Mutations in an antibody Fv modelled against a Pseudomonas type VI secretion protein

The binder covered a largely helical surface of a Pseudomonas type VI secretion protein, where aromatic and aliphatic side chains lay among polar and charged ones. All structures and binding outcomes reported here were computed rather than measured.

Target sequence: MSLRFVSPPPVPLGSITTAFPSSLRLEAEGLSQILGLTRLATHRGIEVKIGEENLIIPYRIHHEGDEQACGQLTGVQSILYSCLLTRHYDGRVRQRQLECILSVHEPWIVPFVFQLTGEYVIEILNTVEAHLSEISPTLYGSFIRDNQNYFQATQDRMISYWDCYYRTQYKHRSDYVGFQVFSKFHEFAENY

Starting Fv: VH: EVKLEESGGGLVQAGGSMKLSCVASGFIFFLSFMNWVRQSPEKGLEWVAEIIYNTGPRATHYAESVKGRFSISRDDSRSTVYLQMNNLRAEDTGIYYCTRSLFGTDGVMDYWGQGTSVTVSS VL: DIVLTQSPASLAVSPGQRATISCRPSESVSSSKYSYLNWFQQKPGQPPKLLIYAASKLYSGVPARFTGSGSGTDFSLNIHPMEEDDIAMYFCQQDYQEPPTFGGGTKLEIK

Computed backbone of the complex, before any changes:
């Protein structure tokens, strides 16, 4: 692996239910039916390990909201929907939905948060930084140890965006929010 | 416990080459930024090189005095960092330490190995 | 390159007393939020060990009798109370500007 921007190879995405643990299959199927999510904007995603299962996190989705259909969702389905919307092509949608899921302490939340920390939108990193005291060190530490190549690729992307787009404003690594966030992730991986 | 163990030092003639190794344990190596720092009575402590990634032009940084002659590299599968030193000069003589950077800093080195001695004779 | 000037070059202190070591960078090593000045202890035959980073932050496992202070171009390491185990060389180091550079060291002895 010789390049800073190398991501894990994409895998086929069959349905949105593969983005969540099998224990949530019925909830995810119900969500898909209510909101018409059987075909996402991409048929590819990133494979991650959660416990003993492999989940496939979509790269991006194109989806217009439906307020009336959203009123039919269970509390669990609303959280699943927020996770999927963190993959939306609009960064403002991604940031708003990130705020909804950061306080949810489930292992299957973690990859949706991590995927966002490797993006070019500094406001997303600011949102994660502002909520670092609310997230579970144990869940995030476990995820990092179980998904080392994925985490390294995400960290490399964060560093690359700092170097290419933000370094003029944030000359030192400790000045840039991405390094602050990933410093805590290192702490979680080594101590929890 | 964190452990950094350097090897490969010794006596070498000016103009010669030498490769140092540092084996790491007790931390998640592939996440770490690694350095070489040397120490001599004449120059004191002197940073030599940093490696962030396995490859790439932005992955490595060098002190001006060693650019073009020294090459830092790493093998994450072996938890090992290397320093290839070519065209050695008398002023390269010293104890070479392998160090780990405290993540998120530009050069705070929170763990140091015991060092390996390099002597360059003229 | 930023040159770090340490003073004194050598210092002898009685046990229980206060030792103060100065480090003066050739240009400011501080931003509005942080000072990029670190302190190391080196005992004979051993590598340096980190004591203080960011001018005043105590590294994990380091005794509280070590304190760092200062900003800009004027920094101090304070050891109080001085203990026999503190006999060593002490180095400041800046990580504000590449290349990171070290001070020349201060030898601390028992008086």
């Amino acid at each position: 692996m010789s390049l800073r921007f190398v991501s894990p190879p994409p895998v086929p995405l069959g349905s949105i239910t593969t983005a969540f643990p099998s224990s949530l299959r019925l909830e995810a199927e119900g969500l898909s039916q209510i909101l018409g999510l059987t075909r996402l904007a991409t048929h590819r995603g990133i494979e991650v390990k959660i416990g003993e299962e492999n989940l496939i996190i979509p790269y991006r989705i194109h989806h217009e909201g439906d307020e009336q259909a959203c009123g039919q969702l269970t509390g669990v389905q609303s959280i699943l929907y927020s996770c999927l919307l963190t993959r939306h092509y609009d960064g403002r949608v991604r940031q708003r939905q990130l705020e909804c899921i950061l306080s949810v302490h489930e292992p299957w939340i973690v990859p949706f948060v991590f995927q966002l920390t490797g993006e070019y939108v500094i406001e997303i990193l600011n949102t994660v930084e502002a909520h670092l005291s609310e997230i579970s060190p144990t869940l995030y530490g476990s995820f990092i140890r179980d998904n080392q190549n994925y985490f390294q690729a995400t960290q490399d992307r964060m560093i690359s965006y700092w170097d290419c787009y933000y370094r003029t404003q944030y000359k030192h690594r400790s000045d840039y929010v991405g390094f602050q966030v990933f410093s805590k992730f290192h702490e979680f991986a080594e101590n929890y | 416990e964190v452990k950094l163990e350097e090897s490969g030092g010794g006596l070498v003639q000016a103009g010669g080459s030498m490769k140092l190794s540092c084996v790491a344990s007790g931390f998640i190596f592939f996440l770490s930024f690694m350095n070489w720092v040397r120490q001599s009575p004449e120059k004191g402590l002197e940073w030599v090189a940093e490696i962030i990634y396995n490859t790439g032009p932005r992955a490595t940084h060098y002190a001006e005095s060693v650019k073009g002659r020294f090459s830092i590299s790493r093998d994450d599968s072996r938890s090992t960092v290397y320093l290839q030193m070519n065209n050695l000069r008398a002023e390269d003589t010293g104890i070479y330490y392998c160090t780990r950077s405290l993540f998120g800093t530009d050069g705070v080195m929170d763990y140091w190995g015991q060092g390996t001695s390099v002597t360059v004779s003229s | 390159d930023i040159v770090l000037t340490q003073s004194p070059a050598s210092l002898a202190v009685s046990p229980g007393q206060r030792a103060t070591i100065s480090c003066r960078p050739s240009e400011s090593v501080s931003s509005s939020k942080y000072s990029y000045l670190n302190w190391f202890q080196q005992k004979p035959g051993q590598p340096p060990k980190l004591l203080i980073y960011a001018a005043s932050k105590l590294y994990s496992g380091v005794p509280a009798r070590f304190t760092g202070s200062g900003s800009g171009t004027d920094f101090s390491l304070n050891i109080h109370p001085m203990e026999e185990d503190d006999i060593a060389m002490y180095f400041c180091q800046q990580d504000y500007q590449e290349p990171p550079t070290f001070g020349g060291g201060t030898k601390l002895e028992i008086k």

Residues were numbered sequentially along each chain. Each variant was built on and compared with the reference, the best design up to that point.

Introduced together, light tyrosine 36 to proline and light tyrosine 96 to phenylalanine had little effect on predicted binding. Proline gave up the tyrosine's packing on target His172 and its hydrogen bonds to Ser174 and Asp175, which were apparently dispensable. Phe96 kept both the packing and the backbone hydrogen bond to His172. Neither mutation was retained.

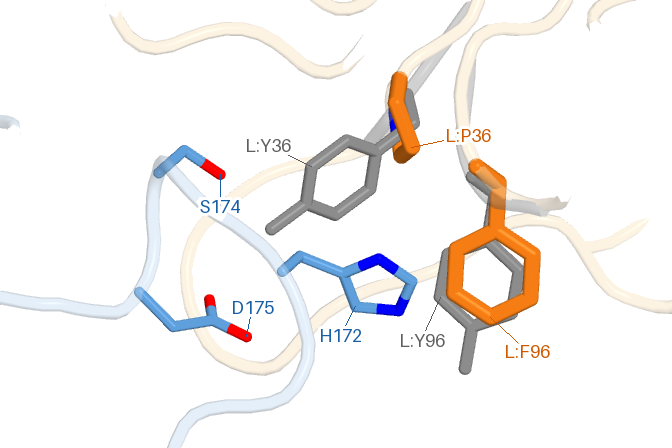
Light tyrosine 36 to proline and tyrosine 96 to phenylalanine near target His172, Ser174 and Asp175, with old side chains gray, new ones orange and target residues blue. The close-ups each come from a single predicted structure, whose polar contacts are dashed; the text goes by what most predictions agree on, which may be fewer bonds.

Light tyrosine 96 to arginine was evaluated next, and the prediction was neutral. Arginine made the same contacts with target His172, suggesting that this position did not need a ring. The reference stood.

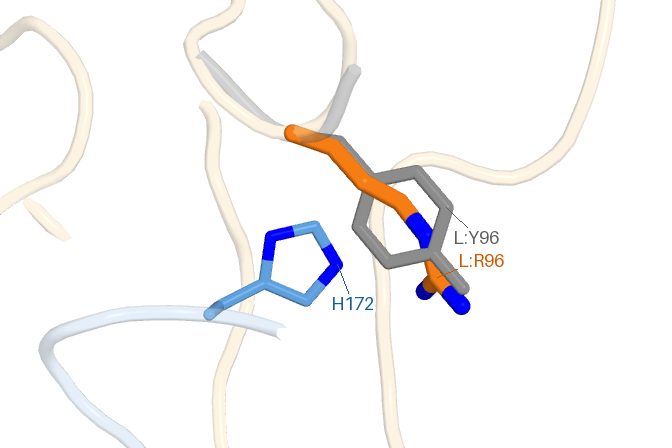
Light tyrosine 96 to arginine beside target His172.

Once heavy glycine 104 to proline was introduced, the modelled interaction strengthened greatly. Glycine had offered a backbone hydrogen bond to target Ser174, whereas proline packed against Ser174, Phe179 and Ser183. Its ring probably filled space that glycine left empty and may have stiffened CDR-H3. Heavy residues 30 and 31 also gained packing, while light Tyr36 lost its hydrogen bonds. This variant became the reference.

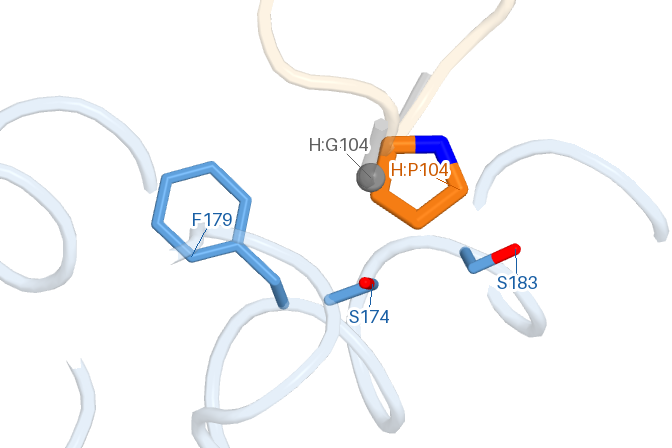
Heavy glycine 104 to proline with target Ser174, Phe179 and Ser183.

The model suggested that heavy glycine 56 to asparagine scarcely affected recognition. Glycine only grazed target Arg4 and asparagine found no stable partner, as might be expected at the rim of an interface. The mutation was dropped.

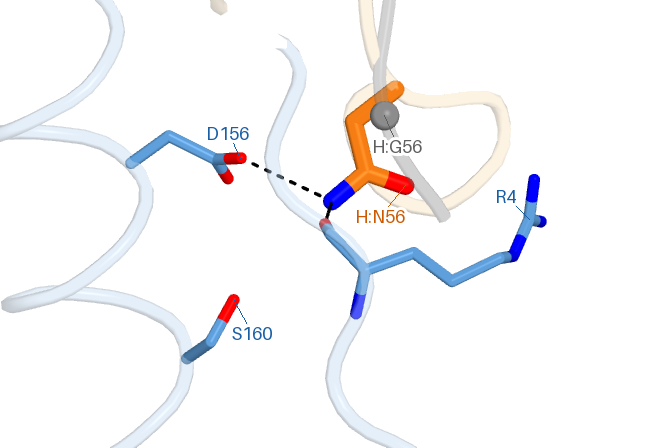
Heavy glycine 56 to asparagine with target Arg4, Asp156 and Ser160.

With heavy phenylalanine 30 to leucine and heavy leucine 31 to phenylalanine in place, the binder was predicted to bind better. Leu30 kept packing on target Gln148 and Gln152 but released Ile144 and Phe151. Residue 31 moved away from His186 and Glu190 to cover Ile144, Gln148, Phe151 and Gln152, and its backbone hydrogen-bonded to Gln155. The ring may have fitted this patch better from position 31, although neither mutation was tested alone. Both were carried forward.

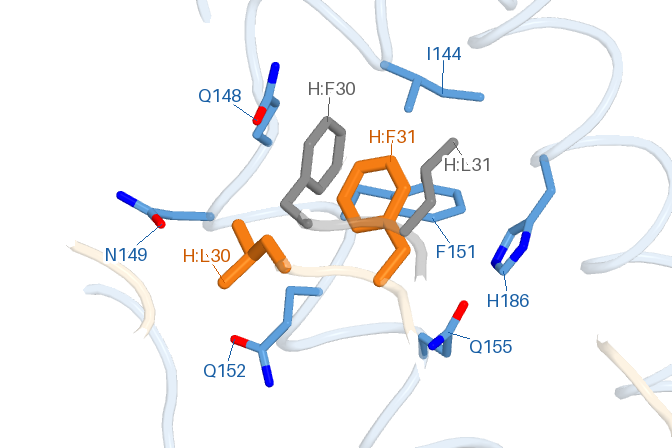
Heavy phenylalanine 30 to leucine and leucine 31 to phenylalanine with target Ile144, Gln148, Phe151, Gln152 and Gln155.

Heavy glutamate 50 to glycine with heavy phenylalanine 103 to leucine lowered predicted affinity sharply. Glycine removed a salt bridge to target Arg173. Phe103 had packed among Gln155, Phe179, Phe182, Ser183 and His186, but the smaller leucine kept only the His186 packing and formed a backbone hydrogen bond to Ser183. Losing either the charge pair or the aromatic packing could have been costly. The variant was discarded.

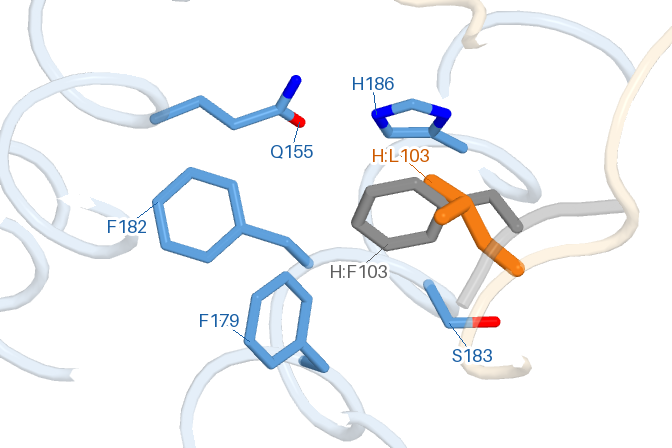
Heavy phenylalanine 103 to leucine with target Gln155, Phe179, Phe182, Ser183 and His186.

Heavy phenylalanine 31 to glycine, combined with light tyrosine 36 to serine, impaired predicted binding. Gly31 preserved the backbone hydrogen bond to target Gln155 but none of the ring's packing, and Ser36 lost touch with His172. Because removing light Tyr36 had been tolerated in the starting design, the missing heavy-chain ring was the likelier cause. Neither mutation was kept.

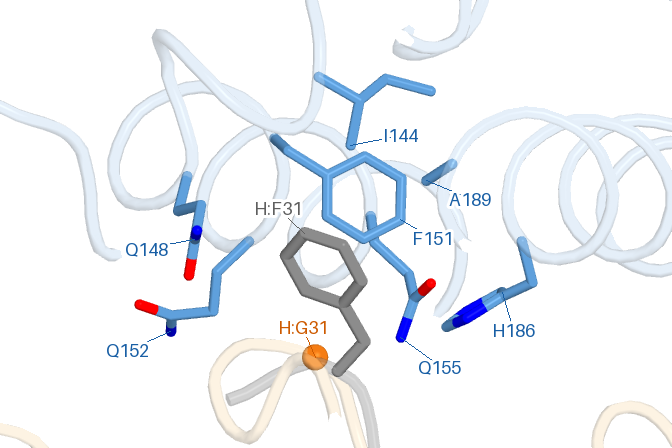
Heavy phenylalanine 31 to glycine with target Ile144, Gln148, Phe151, Gln152 and Gln155.

For heavy threonine 105 to valine with heavy aspartate 106 to arginine, the computed result was neutral. Residue 105 lost its backbone hydrogen bond to target Arg173. Arg106 gave up the aspartate's hydrogen bonds to His172 and the Arg173 backbone and brought a positive charge close to Arg173. These apparent costs may have been offset by new contacts from heavy Pro104 to Arg173 and a salt bridge from heavy Arg100 to target Glu190. The reference was unchanged.

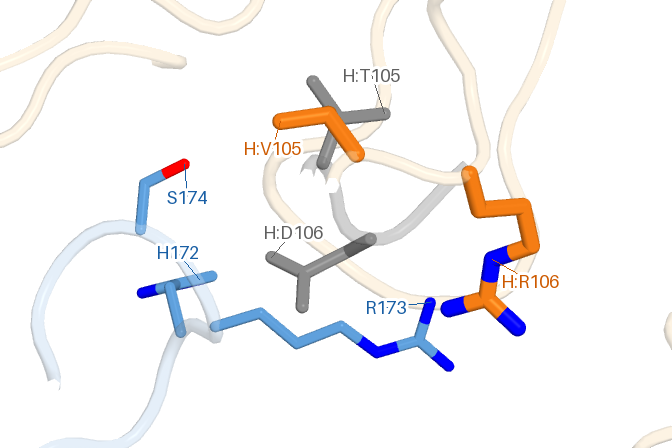
Heavy threonine 105 to valine and aspartate 106 to arginine with target His172, Arg173 and Ser174.

Once heavy aspartate 106 to tyrosine and light tyrosine 34 to serine were introduced, the predicted interaction weakened. Tyr106 packed on target Arg173 without the aspartate's hydrogen bonds, and Ser34 lost a marginal contact with Asp175. The neutral Arg106 variant had lost the same hydrogen bonds, so the contacts did not clearly explain the decline. The variant was set aside.

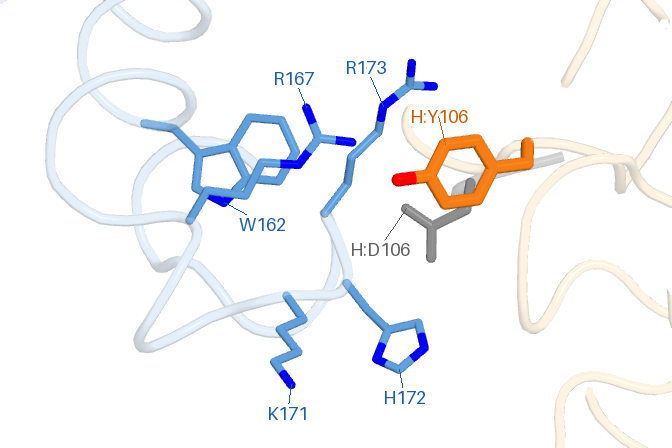
Heavy aspartate 106 to tyrosine with target His172 and Arg173.

The model indicated that heavy proline 104 to glutamine hindered recognition. Glutamine hydrogen-bonded to target Ser183 and the Ser174 backbone, but lost proline's packing on those residues and Phe179. Both glycine and glutamine thus trailed proline despite their hydrogen bonds, implying that a compact, rigid ring mattered more here. Proline was retained.

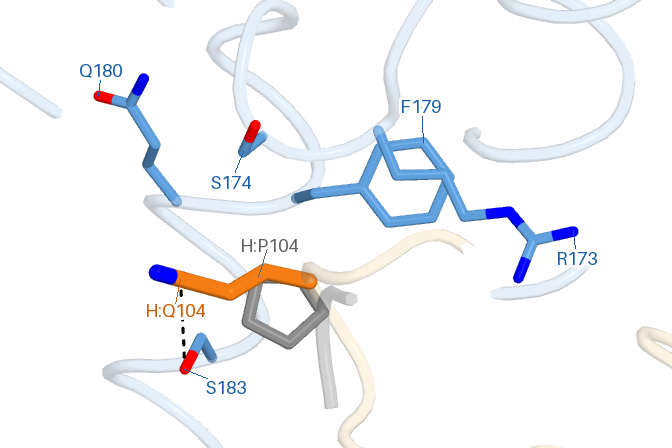
Heavy proline 104 to glutamine with target Ser174, Phe179 and Ser183.

With heavy isoleucine 52 to phenylalanine and light tyrosine 36 to phenylalanine, the binder was expected to bind less well. Heavy residue 52 exchanged packing on target Ile159 for packing on Arg173, while light Phe36 still rested on His172. The loss of an aliphatic contact at 52 was a plausible cause, but it was not isolated. Both mutations were dropped.

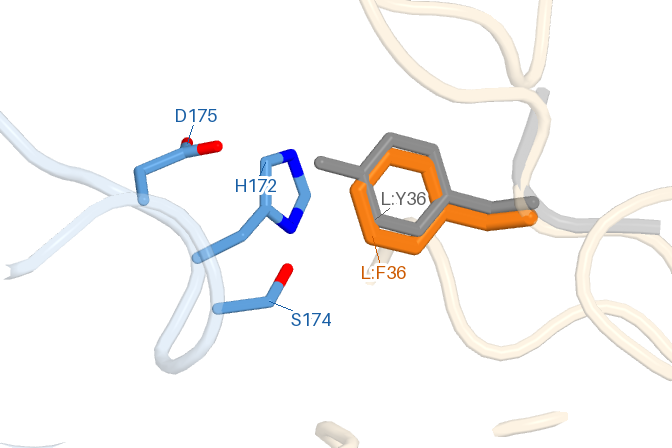
Light tyrosine 36 to phenylalanine with target His172, Ser174 and Asp175.

Heavy threonine 55 to serine left predicted affinity about the same. Removing the methyl group merely traded a glancing contact with target Val6 for one with Arg4, and the reference stood.

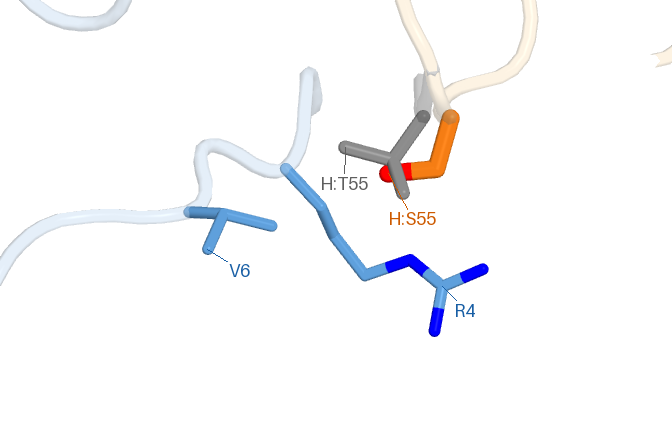
Heavy threonine 55 to serine near target Arg4 and Val6.

Introduced together, heavy tyrosine 53 to serine and light serine 31 to threonine improved predicted binding. Tyr53 had packed on target Asp156, whereas serine only brushed Gln152 and Asp156. Light residue 31 made no stable target contact in either form. Removing a bulky ring may have left the Asp156 carboxylate better solvated, but the contacts did not account for the gain. This variant became the reference.

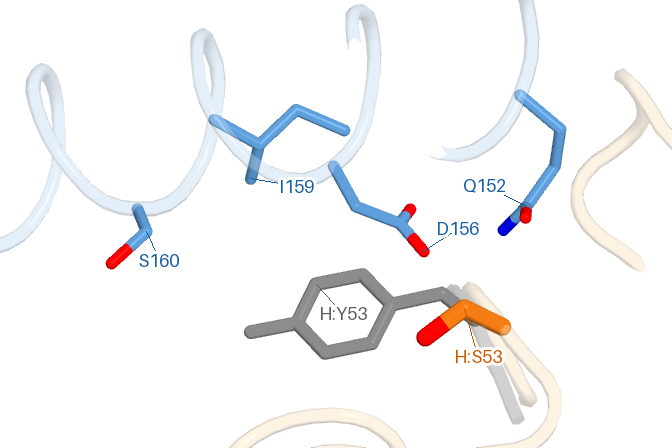
Heavy tyrosine 53 to serine with target Gln152 and Asp156.

Heavy phenylalanine 31 to tyrosine with heavy phenylalanine 33 to serine was predicted to be strongly unfavorable. The model could not place this variant reliably, so its contacts were unknown. Phe31 had covered the target patch around Phe151, and Phe33 had packed on Ile159, Arg173 and Phe179. A poorly accommodated hydroxyl at 31, the missing ring at 33, or both may have been responsible. The variant was discarded.

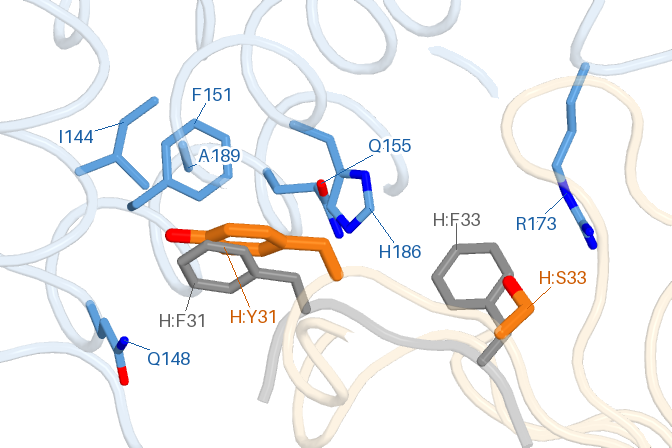
Heavy phenylalanine 31 to tyrosine and phenylalanine 33 to serine with target Ile144, Gln148, Phe151 and Arg173.

The best design overall carried heavy Leu30, Phe31, Ser53 and Pro104 and light Thr31. It was predicted to bind far better than the starting Fv, with a confidently modelled interface.

Final Fv: VH: EVKLEESGGGLVQAGGSMKLSCVASGFIFLFSFMNWVRQSPEKGLEWVAEIISNTGPRATHYAESVKGRFSISRDDSRSTVYLQMNNLRAEDTGIYYCTRSLFPTDGVMDYWGQGTSVTVSS VL: DIVLTQSPASLAVSPGQRATISCRPSESVSTSKYSYLNWFQQKPGQPPKLLIYAASKLYSGVPARFTGSGSGTDFSLNIHPMEEDDIAMYFCQQDYQEPPTFGGGTKLEIK

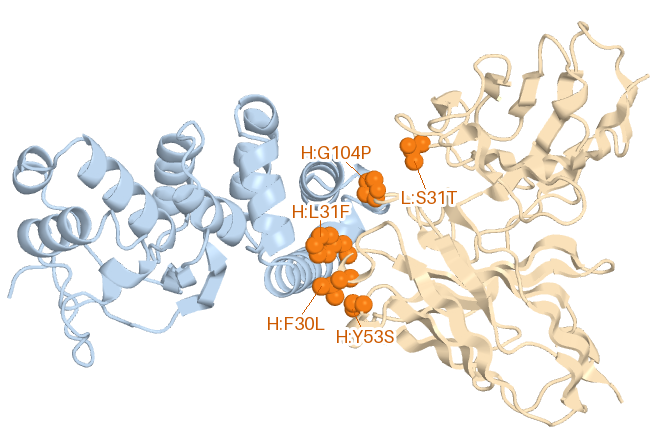
The final complex, with the target pale blue, the binder pale orange and side chains differing from the start as orange spheres.

The predictions favored an interface carried by heavy-chain packing, with the clearest evidence for proline at 104 against target Ser174, Phe179 and Ser183. Paired mutations supported, less directly, phenylalanine at heavy 31 on Ile144 and Phe151 with leucine at 30 beside it, phenylalanine at heavy 33 and 103 around Phe179, isoleucine at heavy 52 near Ile159, and an acidic heavy 50 opposite Arg173. Serine at heavy 53 was favored in combination with light Thr31, while heavy 55 and 56 and light 96 tolerated the substitutions tried. The changes to avoid were stripping the heavy-chain phenylalanines at 31, 33 and 103, removing the salt bridge from heavy Glu50, and trading the proline's packing for hydrogen bonds.